Reading a nanobody interface: a tryptophan, a strand edge and a ring of arginines

The target is an anti-sigma factor antagonist from Planctomycetota, and the binder is a nanobody. The site poses a mixed chemical problem. Near the end of the target chain, large nonpolar side chains, including a tryptophan and a phenylalanine, lie exposed. Beside them are strands with backbone groups free to pair, and around them are several arginines. A binder has to cover the greasy surface, satisfy the backbone and cope with the positive charge, all at once. Every structure and every binding outcome here is computed, not measured, and any of them may be mistaken.

Target sequence: MTIATAHCFYVERVRDVTVVCFTVNGLDEDNYEAVSEELLEFVTLVTANGPAQVVVELSPIRRIDELGVAMLHALHDSIAEAGGTTIFCRLSPVVSSAIREAGLLSTFDIRNTRGDAMWSF

Starting binder sequence: EVQLLESGGGLVQPGGSLRLSCAASGRTFSTYKIGWFRQAPGKGREFVATIGGGDDYTYYGDSVKGRFTISRDNSKNTAYLQMNSLRAEDTAVYYCAARDRKKRPGRIGRGKDYWGQGTQVTVSS

The two are predicted to dock like this:
């Protein structure tokens, strides 16, 4: 499945898992509008035919603020609402800390590598 | 309810090959997803490869893709990891794991992971 025109991330399909790969190095107020719009389009497409299995690879992300964490939380919740599952992987220390400060460590499924995430599915 | 036993490890020169086996006992092997993981001294556990239950779908970690091949023989309740073009960096204890993928669509399986005790692979000239 190809997502048309994704400037902030691209999508890989690995069997029945969809992998979101960011092309930006931050998730913050500077790109909030663009990233949010593209993520909404992504959620609409990936959930159209039922529950989705999604991996979000965060290795490019070295900066994140409260809006960035809120975007990840909204993505997670949107996939969960449609009966799907989201696993986040390859978190930098700054991203891990921001997720902890937001109280989301028990909410998010976080794995070290994409392979560990794929093993879960 | 499943027990796993790895074998086939040993000492090999760089560029050489080894084949690891993971023999399973207990419940129907064919429905379990099988994986190989490894742990080098002083490092965390690293995903190596997985093969799906029922459809033989395979996925490989980036560091081994193109050199390692995972396979299974459900009639013998055994999974294999063929390791070719071995490098010093492949030195590790290799573990077999099994996971029952019976779960609701879109949810992570809640079944127990089963692990073997490991087999040592050493690549040294």
């Amino acid at each position: 499945m190809t997502i048309a025109t994704a400037h902030c991330f691209y999508v890989e399909r690995v069997r029945d898992v969809t992998v979101v790969c960011f092309t930006v190095n931050g998730l913050d107020e500077d790109n909030y509008e663009a990233v949010s719009e593209e993520l909404l389009e992504f959620v609409t497409l990936v959930t159209a035919n039922g529950p989705a299995q999604v991996v979000v690879e965060l290795s490019p992300i070295r900066r994140i603020d409260e809006l960035g964490v809120a975007m990840l939380h909204a993505l997670h919740d949107s996939i969960a609402e449609a009966g799907g599952t989201t696993i986040f992987c390859r978190l930098s220390p700054v991203v891990s800390s921001a997720i902890r400060e937001a109280g989301l460590l028990s909410t998010f499924d976080i794995r070290n590598t994409r392979g560990d995430a794929m093993w879960s599915f | 309810e499943v027990q796993l036993l790895e074998s086939g490890g040993g000492l090999v020169q760089p560029g050489g090959s080894l084949r690891l086996s993971c023999a399973a006992s207990g419940r129907t092997f064919s429905t379990y997803k099988i994986g190989w993981f490894r742990q080098a001294p002083g490092k965390g556990r690293e995903f190596v490869a997985t093969i799906g239950g029922g459809d033989d779908y395979t996925y490989y970690g980036d560091s081994v893709k193109g050199r390692f091949t995972i396979s299974r023989d459900n009639s013998k309740n055994t999974a294999y990891l063929q390791m070719n073009s071995l490098r010093a960096e492949d030195t590790a204890v290799y573990y077999c794991a099994a996971r029952d993928r019976k779960k609701r669509p879109g949810r992570i399986g809640r079944g127990k992971d089963y692990w073997g005790q490991g087999t040592q692979v050493t690549v040294s000239s």

Residues are numbered sequentially along each chain, so binder numbers do not follow an antibody scheme. At the start, the binder's Lys33, Phe37, Thr50, Ala97 and Arg99 gather around the target's Trp119, Asp55 forms a salt bridge with the target's Arg15, and Gly106 pairs backbone to backbone with the target's Thr85. Each step below changes the parent sequence, meaning the best design so far.

1. True or false: Arg99Lys would cost the binder some of its binding to the target. Arg99 is in CDR3, where it lies against the target's Trp119 and also sits close to the target's Arg111, a like charge. Prediction: false; the binder gains binding. Lys99 still lies against Trp119, but the close approach to Arg111 is gone, and the binder's Ile108 now reaches the target's Phe121. Easing the repulsion between two positive groups is a likely reason. Lys99 joins the parent sequence.

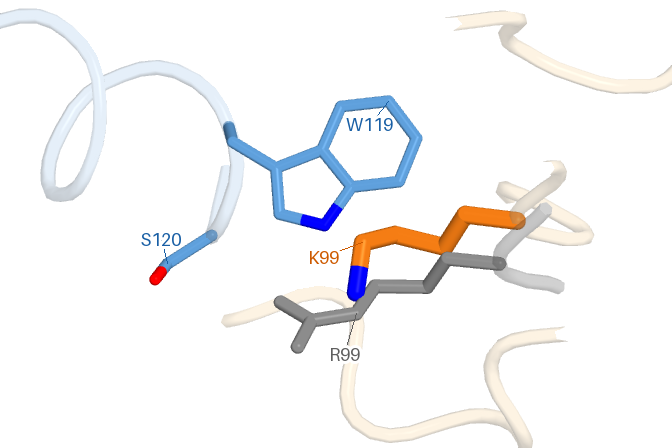
Arg99Lys, with the old side chain in gray, the new one in orange and the target's Trp119 and Ser120 in blue. In every panel, a dashed line is a polar contact in that particular model; only those that persist from model to model count as bonds in the text.

2. True or false: the Ile34Met/Gly35Ser variant binds the target less tightly than the parent sequence does. Both residues are in CDR1, and each only grazes the target's Trp119. Prediction: true, it binds far less tightly. The model no longer settles on a clear placement for the binder, so there are no new contacts to read. Ser35 adds a side chain where glycine had none, and crowding is possible, but the two mutations arrive together and neither can be blamed alone. The parent sequence stays as it was.

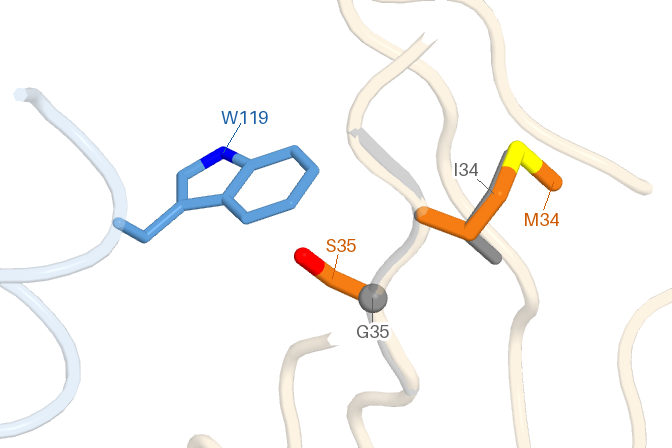
Ile34Met/Gly35Ser, laid onto the earlier design's pose beside the target's Trp119.

3. I'm deciding whether to order the Arg107Leu variant of this binder. Does it bind the target better or worse than the parent sequence? Arg107 is in CDR3 and has only slight contact with the target's Gln53, Thr85 and Phe121. Prediction: worse; binding drops. Leu107 holds no lasting contact with the target. Nearby, Gly106 loses its backbone pairing with Thr85 and Ile108 leaves Phe121, while Asp55 lies more closely against Arg15. Leucine is shorter than arginine and uncharged, which may be why the loop's hold loosens. The mutation is dropped.

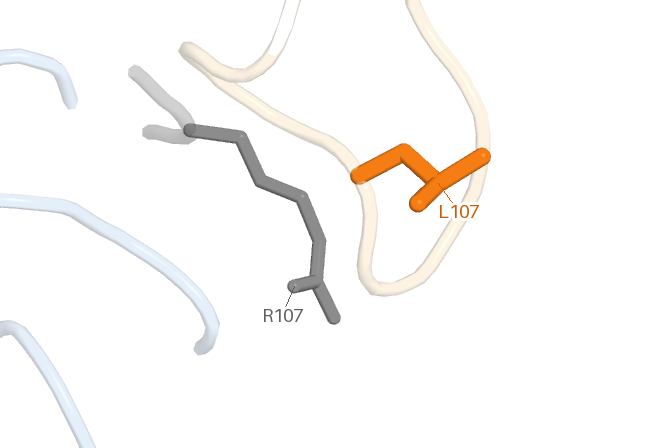
Arg107Leu, with the old binder laid onto the new pose; no target residue is close enough to be drawn.

4. After Arg107Gln, how well does this binder bind? The same CDR3 arginine is replaced, this time by a side chain that is polar but neutral. Prediction: probably less well than before. Gln107 also fails to keep a contact. Gly106 again loses its backbone pairing with Thr85, Tyr59 comes away from the target's Val14, and Ile108 from Ser120, though Lys99 now touches Ser120. Keeping polarity is not enough here; the missing positive charge is a plausible cause. Arg107 remains in the parent sequence.

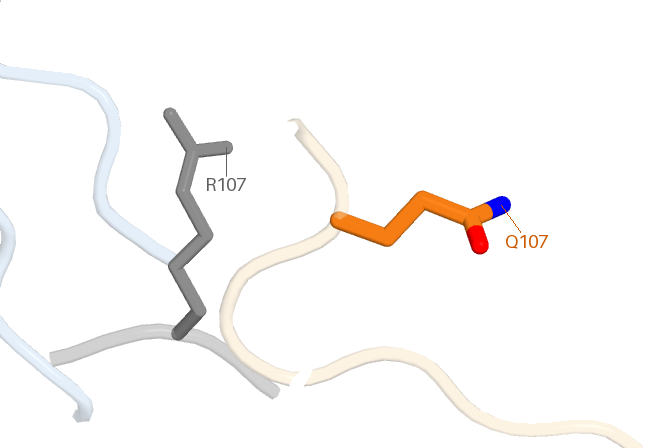
Arg107Gln, with the old binder laid onto the new pose; no target residue is close enough to be drawn.

5. True or false: Tyr57Phe would cost the binder some of its binding to the target. Tyr57, in CDR2, rests on the target's Val14 and Arg15. The mutation removes its hydroxyl and keeps the ring. Prediction: false; binding improves. Phe57 rests on the same two residues, so the contact list does not explain the gain. One inference is that the hydroxyl had no partner on the target, and a plain ring is better suited to lying against Val14. Phe57 is carried forward.

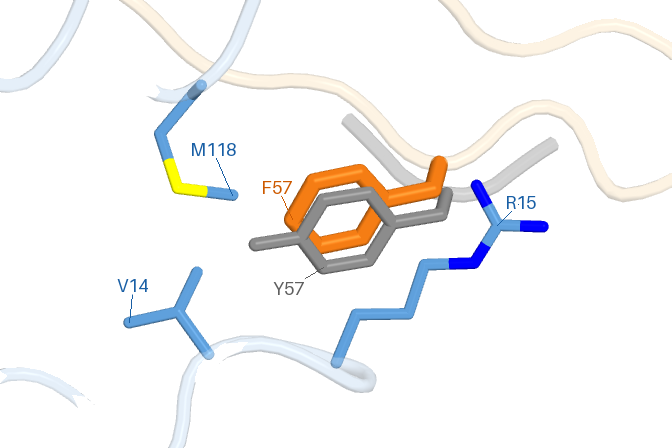
Tyr57Phe beside the target's Val14, Arg15 and Met118.

6. True or false: the Gly106Tyr variant binds the target less tightly than the parent sequence does. Gly106 is in CDR3, and its value lies in its backbone, which hydrogen-bonds to the target's Thr85. Prediction: true, it binds less tightly. Tyr106 merely brushes Thr85 and the backbone bonds disappear. The neighboring Lys103 also loses its hydrogen bonds to Gln53 and to the backbone of Phe121. A bulky ring probably keeps the loop from lying as close to the strand as glycine allows. Gly106 stays.

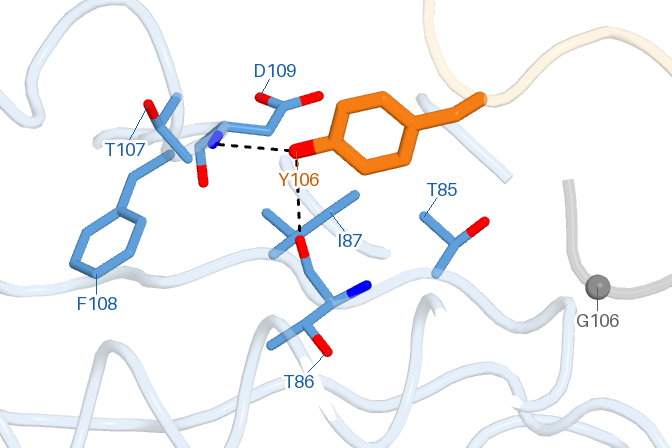
Gly106Tyr, with the old binder laid onto the new pose, near target residues Thr85, Thr86, Ile87, Thr107, Phe108 and Asp109.

7. I'm deciding whether to order the Gly109Asn/Asp113Pro variant of this binder. Does it bind the target better or worse than the parent sequence? Both positions are in CDR3. Gly109 pairs backbone to backbone with the target's Ser120, and Asp113 hydrogen-bonds to Trp119. Prediction: better; binding improves by a large margin. Asn109 keeps the pairing with Ser120, while Pro113 touches nothing on the target. Lys33 and Lys103 each lose a hydrogen bond to the target's backbone, and Arg101 moves away from Arg15, a like charge. That last change may help, but the contacts do not account for so large a gain, and the credit cannot be divided between the two mutations. Both enter the parent sequence.

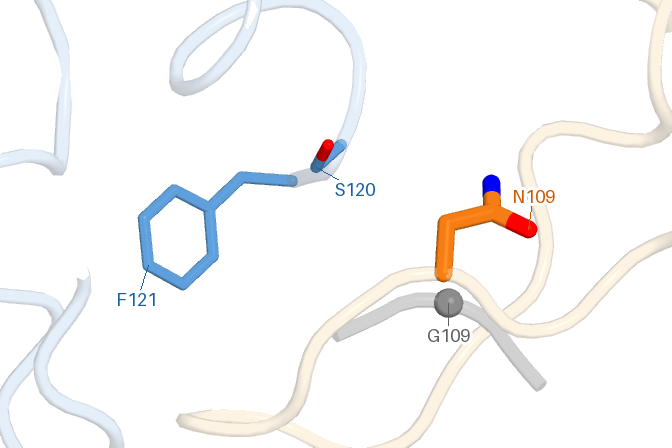
Gly109Asn beside the target's Ser120 and Phe121.

8. After Arg107Phe, how well does this binder bind? In the current parent, Arg107 lightly touches the target's Gln53, Gly83, Thr85 and Phe121. Prediction: probably far less well than before. Phe107 still grazes Gln53, Thr85 and Phe121, and Ile108 even gains contact with Thr85. Since those touches largely survive, the loss of arginine's charge is again a reasonable suspect, though not a proven one. The mutation is not kept.

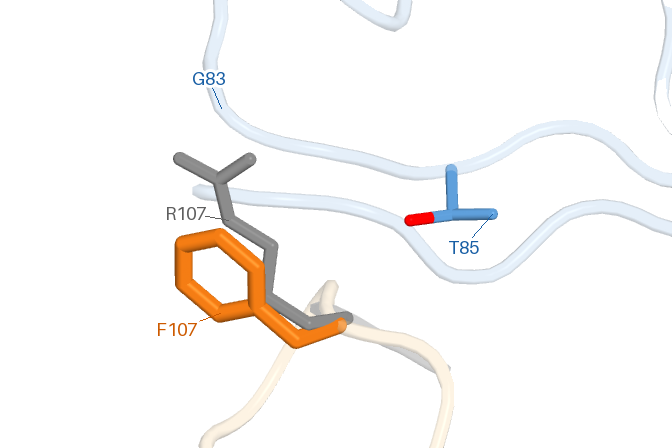
Arg107Phe near the target's Gly83 and Thr85.

9. True or false: Ala98Leu would cost the binder some of its binding to the target. Ala98, in CDR3, has only a faint contact with Trp119. Prediction: false; binding is retained, at about the same level. Leu98 makes no lasting contact. Thr50 comes off Trp119 while Ile108 settles against Thr85, a small trade that may roughly cancel out. With no gain to bank, the parent sequence keeps Ala98.

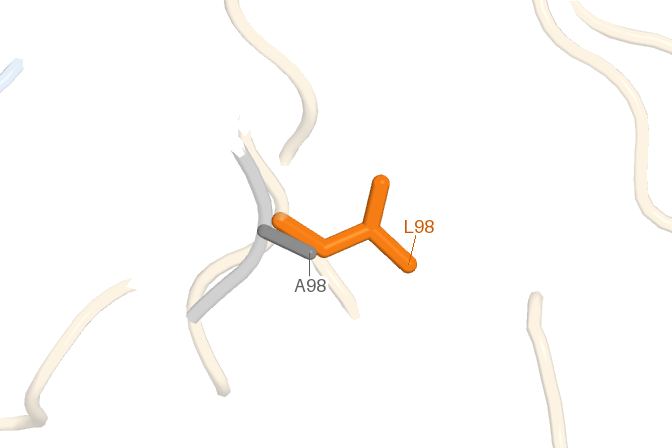
Ala98Leu; no target residue is close enough to be drawn.

10. True or false: the Asn109Lys variant binds the target less tightly than the parent sequence does. Asn109 is the CDR3 residue whose backbone pairs with that of Ser120. Prediction: true, it binds far less tightly. Lys109 only skims Ser120, and the pairing is lost, as is the one between Gly106 and Thr85. Lys103 lets go of Gln53 and Phe121. Lys33 and Lys99 gain hydrogen bonds to the target's backbone, yet Arg101 is again close to Arg15. An extra positive charge near a site rich in arginine is a likely handicap. Asn109 stays.

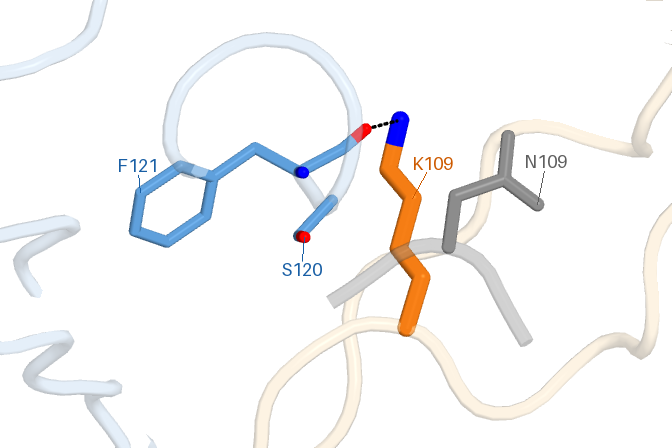
Asn109Lys beside the target's Ser120 and Phe121.

11. I'm deciding whether to order the Gly35Asp variant of this binder. Does it bind the target better or worse than the parent sequence? Gly35, in CDR1, sits at the edge of Trp119 with only slight contact. Prediction: worse; binding drops sharply. As with the earlier double mutation in CDR1, the model finds no placement it can trust, so no contacts can be compared. Aspartate brings both bulk and negative charge to a spot where glycine has no side chain, and either could be the problem. Gly35 is retained.

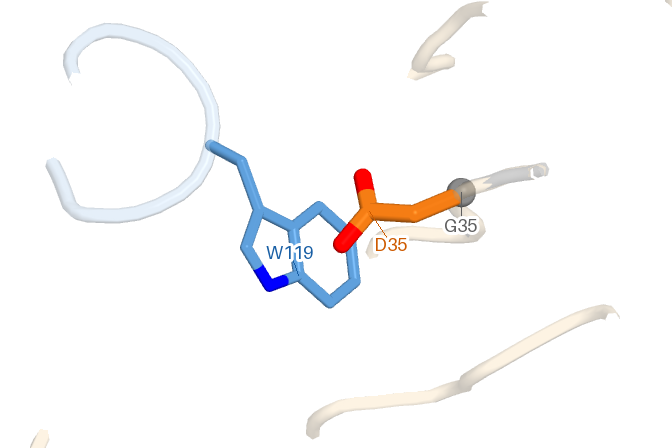
Gly35Asp, laid onto the earlier design's pose beside the target's Trp119.

12. After Ile34Asn, how well does this binder bind? Ile34 is the CDR1 neighbor of Gly35 and also just grazes Trp119. Prediction: probably about as well as before. Asn34 keeps that light touch. Thr50 moves off Trp119, while Ile108 gains contact with Thr85 and Ile87. A residue that contributes so little contact can probably change from greasy to polar at little cost. The parent sequence is unchanged.

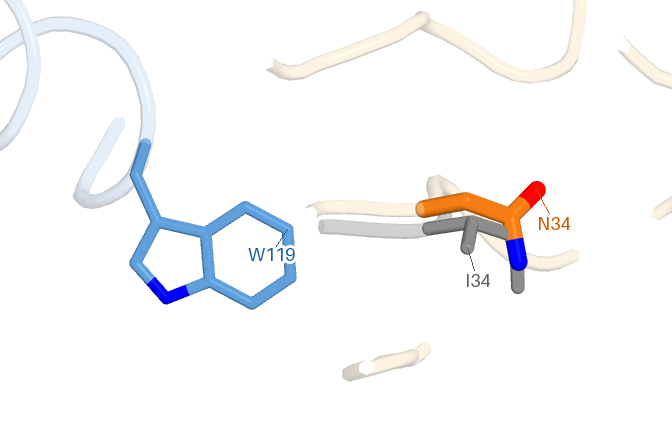
Ile34Asn beside the target's Trp119.

13. True or false: Phe57Gln/Pro105Tyr would cost the binder some of its binding to the target. Phe57, in CDR2, rests on Val14 and Arg15; Pro105, in CDR3, lightly touches the target's Pro51 and Gly83. Prediction: true, much of the binding is lost. Gln57 keeps Arg15 but not Val14, and Tyr105 finds no lasting contact. Thr50 leaves Trp119, Lys103 loses Gln53 and Phe121, and Lys33 ends up near Arg15, a like charge. A polar side chain is a poorer match for Val14, but the two mutations cannot be separated. Neither is kept.

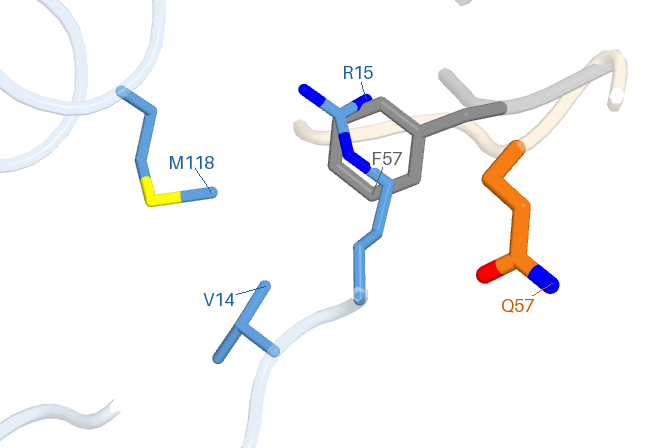
Phe57Gln beside the target's Val14, Arg15 and Met118.

14. True or false: the Asp55Glu/Lys103Thr variant binds the target less tightly than the parent sequence does. Asp55, in CDR2, forms the salt bridge with Arg15. Lys103, in CDR3, hydrogen-bonds to Gln53 and lies against Phe121. Prediction: true, it binds far less tightly. Neither Glu55 nor Thr103 holds a lasting contact, although Ile108 gains Thr85 and Ile87. Glutamate has the right charge but is longer, and threonine is shorter and neutral; the loss of either old contact, or both, could be responsible. The parent sequence stands.

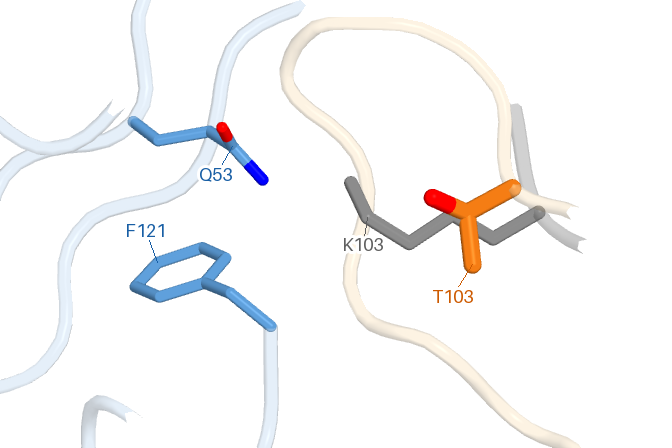
Lys103Thr beside the target's Gln53 and Phe121.

15. I'm deciding whether to order the Arg107Tyr variant of this binder. Does it bind the target better or worse than the parent sequence? Arg107 still has its light contacts with Gln53, Gly83, Thr85 and Phe121. Prediction: worse; binding drops by a large margin. Tyr107 grazes all of these but Gly83, and Ile108 gains Thr85 and Ser120. Against that, Gly106 loses its backbone pairing with Thr85, and Lys103 loses Gln53 and Phe121. Tyrosine offers a ring and a hydroxyl but no positive charge, the one feature that every replacement tried here lacks. Arg107 stays.

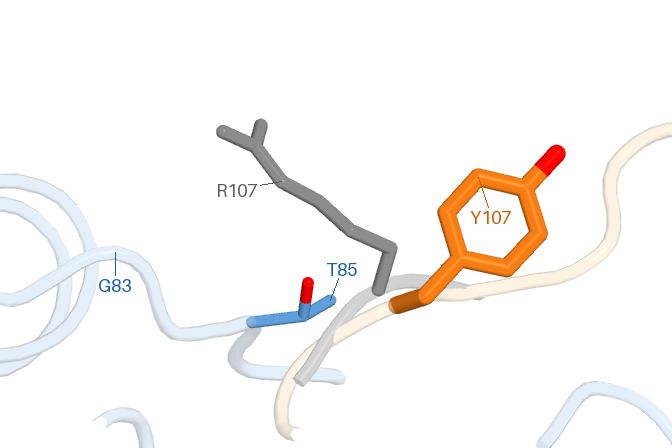
Arg107Tyr near the target's Gly83 and Thr85.

16. After Thr50Ile, how well does this binder bind? Thr50, in CDR2, lies against Trp119. Prediction: probably about as well as before. Ile50 covers the same tryptophan, and Ile108 gains Thr85, Ile87 and Ser120, but Phe47 comes away from Trp119. The added greasy surface may simply be offset by that loss. Thr50 remains.

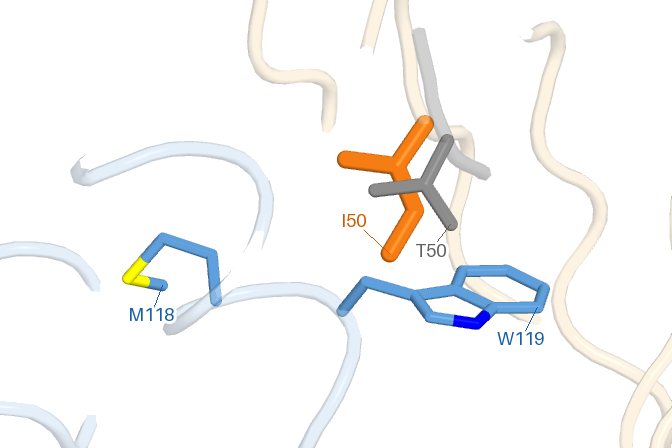
Thr50Ile beside the target's Met118 and Trp119.

The overall best is therefore the parent sequence set at step 7, which carries Arg99Lys, Tyr57Phe, Gly109Asn and Asp113Pro. It is predicted to bind far better than the starting design.

Final binder sequence: EVQLLESGGGLVQPGGSLRLSCAASGRTFSTYKIGWFRQAPGKGREFVATIGGGDDFTYYGDSVKGRFTISRDNSKNTAYLQMNSLRAEDTAVYYCAAKDRKKRPGRINRGKPYWGQGTQVTVSS

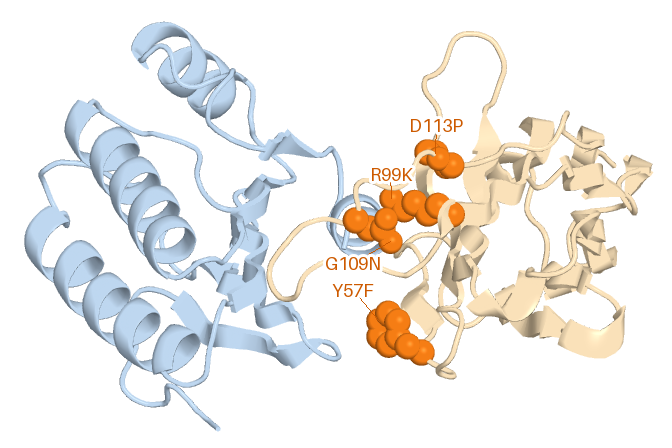
The whole final complex, with the target in pale blue, the binder in pale orange, and the side chains that differ from the start as orange spheres.

What this target wants from a binder

The predictions favor a snug cover over the target's Trp119, built by Lys33, Phe37, Phe47, Thr50, Ala97 and Lys99. Position 50 accepts either threonine or isoleucine, and position 99 does better with lysine than with arginine. Position 35 is best left as glycine: aspartate there is predicted to be very harmful, and serine fared badly alongside a second mutation. Positions 34 and 98 tolerate the single changes tried.

Against Val14 and Arg15, position 57 favors a plain aromatic ring. Asp55 supplies a negative charge for Arg15, and Lys103 reaches Gln53 and Phe121; losing both together is costly, though their separate shares are unknown.

Along the strand edge, the backbone does the work. Position 106 favors glycine, and position 109 favors asparagine over lysine, while the benefit of replacing glycine there remains tied to Pro113. Arg107 is worth keeping despite its faint contacts, since leucine, glutamine, phenylalanine and tyrosine are all predicted to be worse.

Above all, avoid bulk where the loop must lie close to the strand, and avoid new positive charge near the target's arginines unless, as at Arg107, the predictions support it.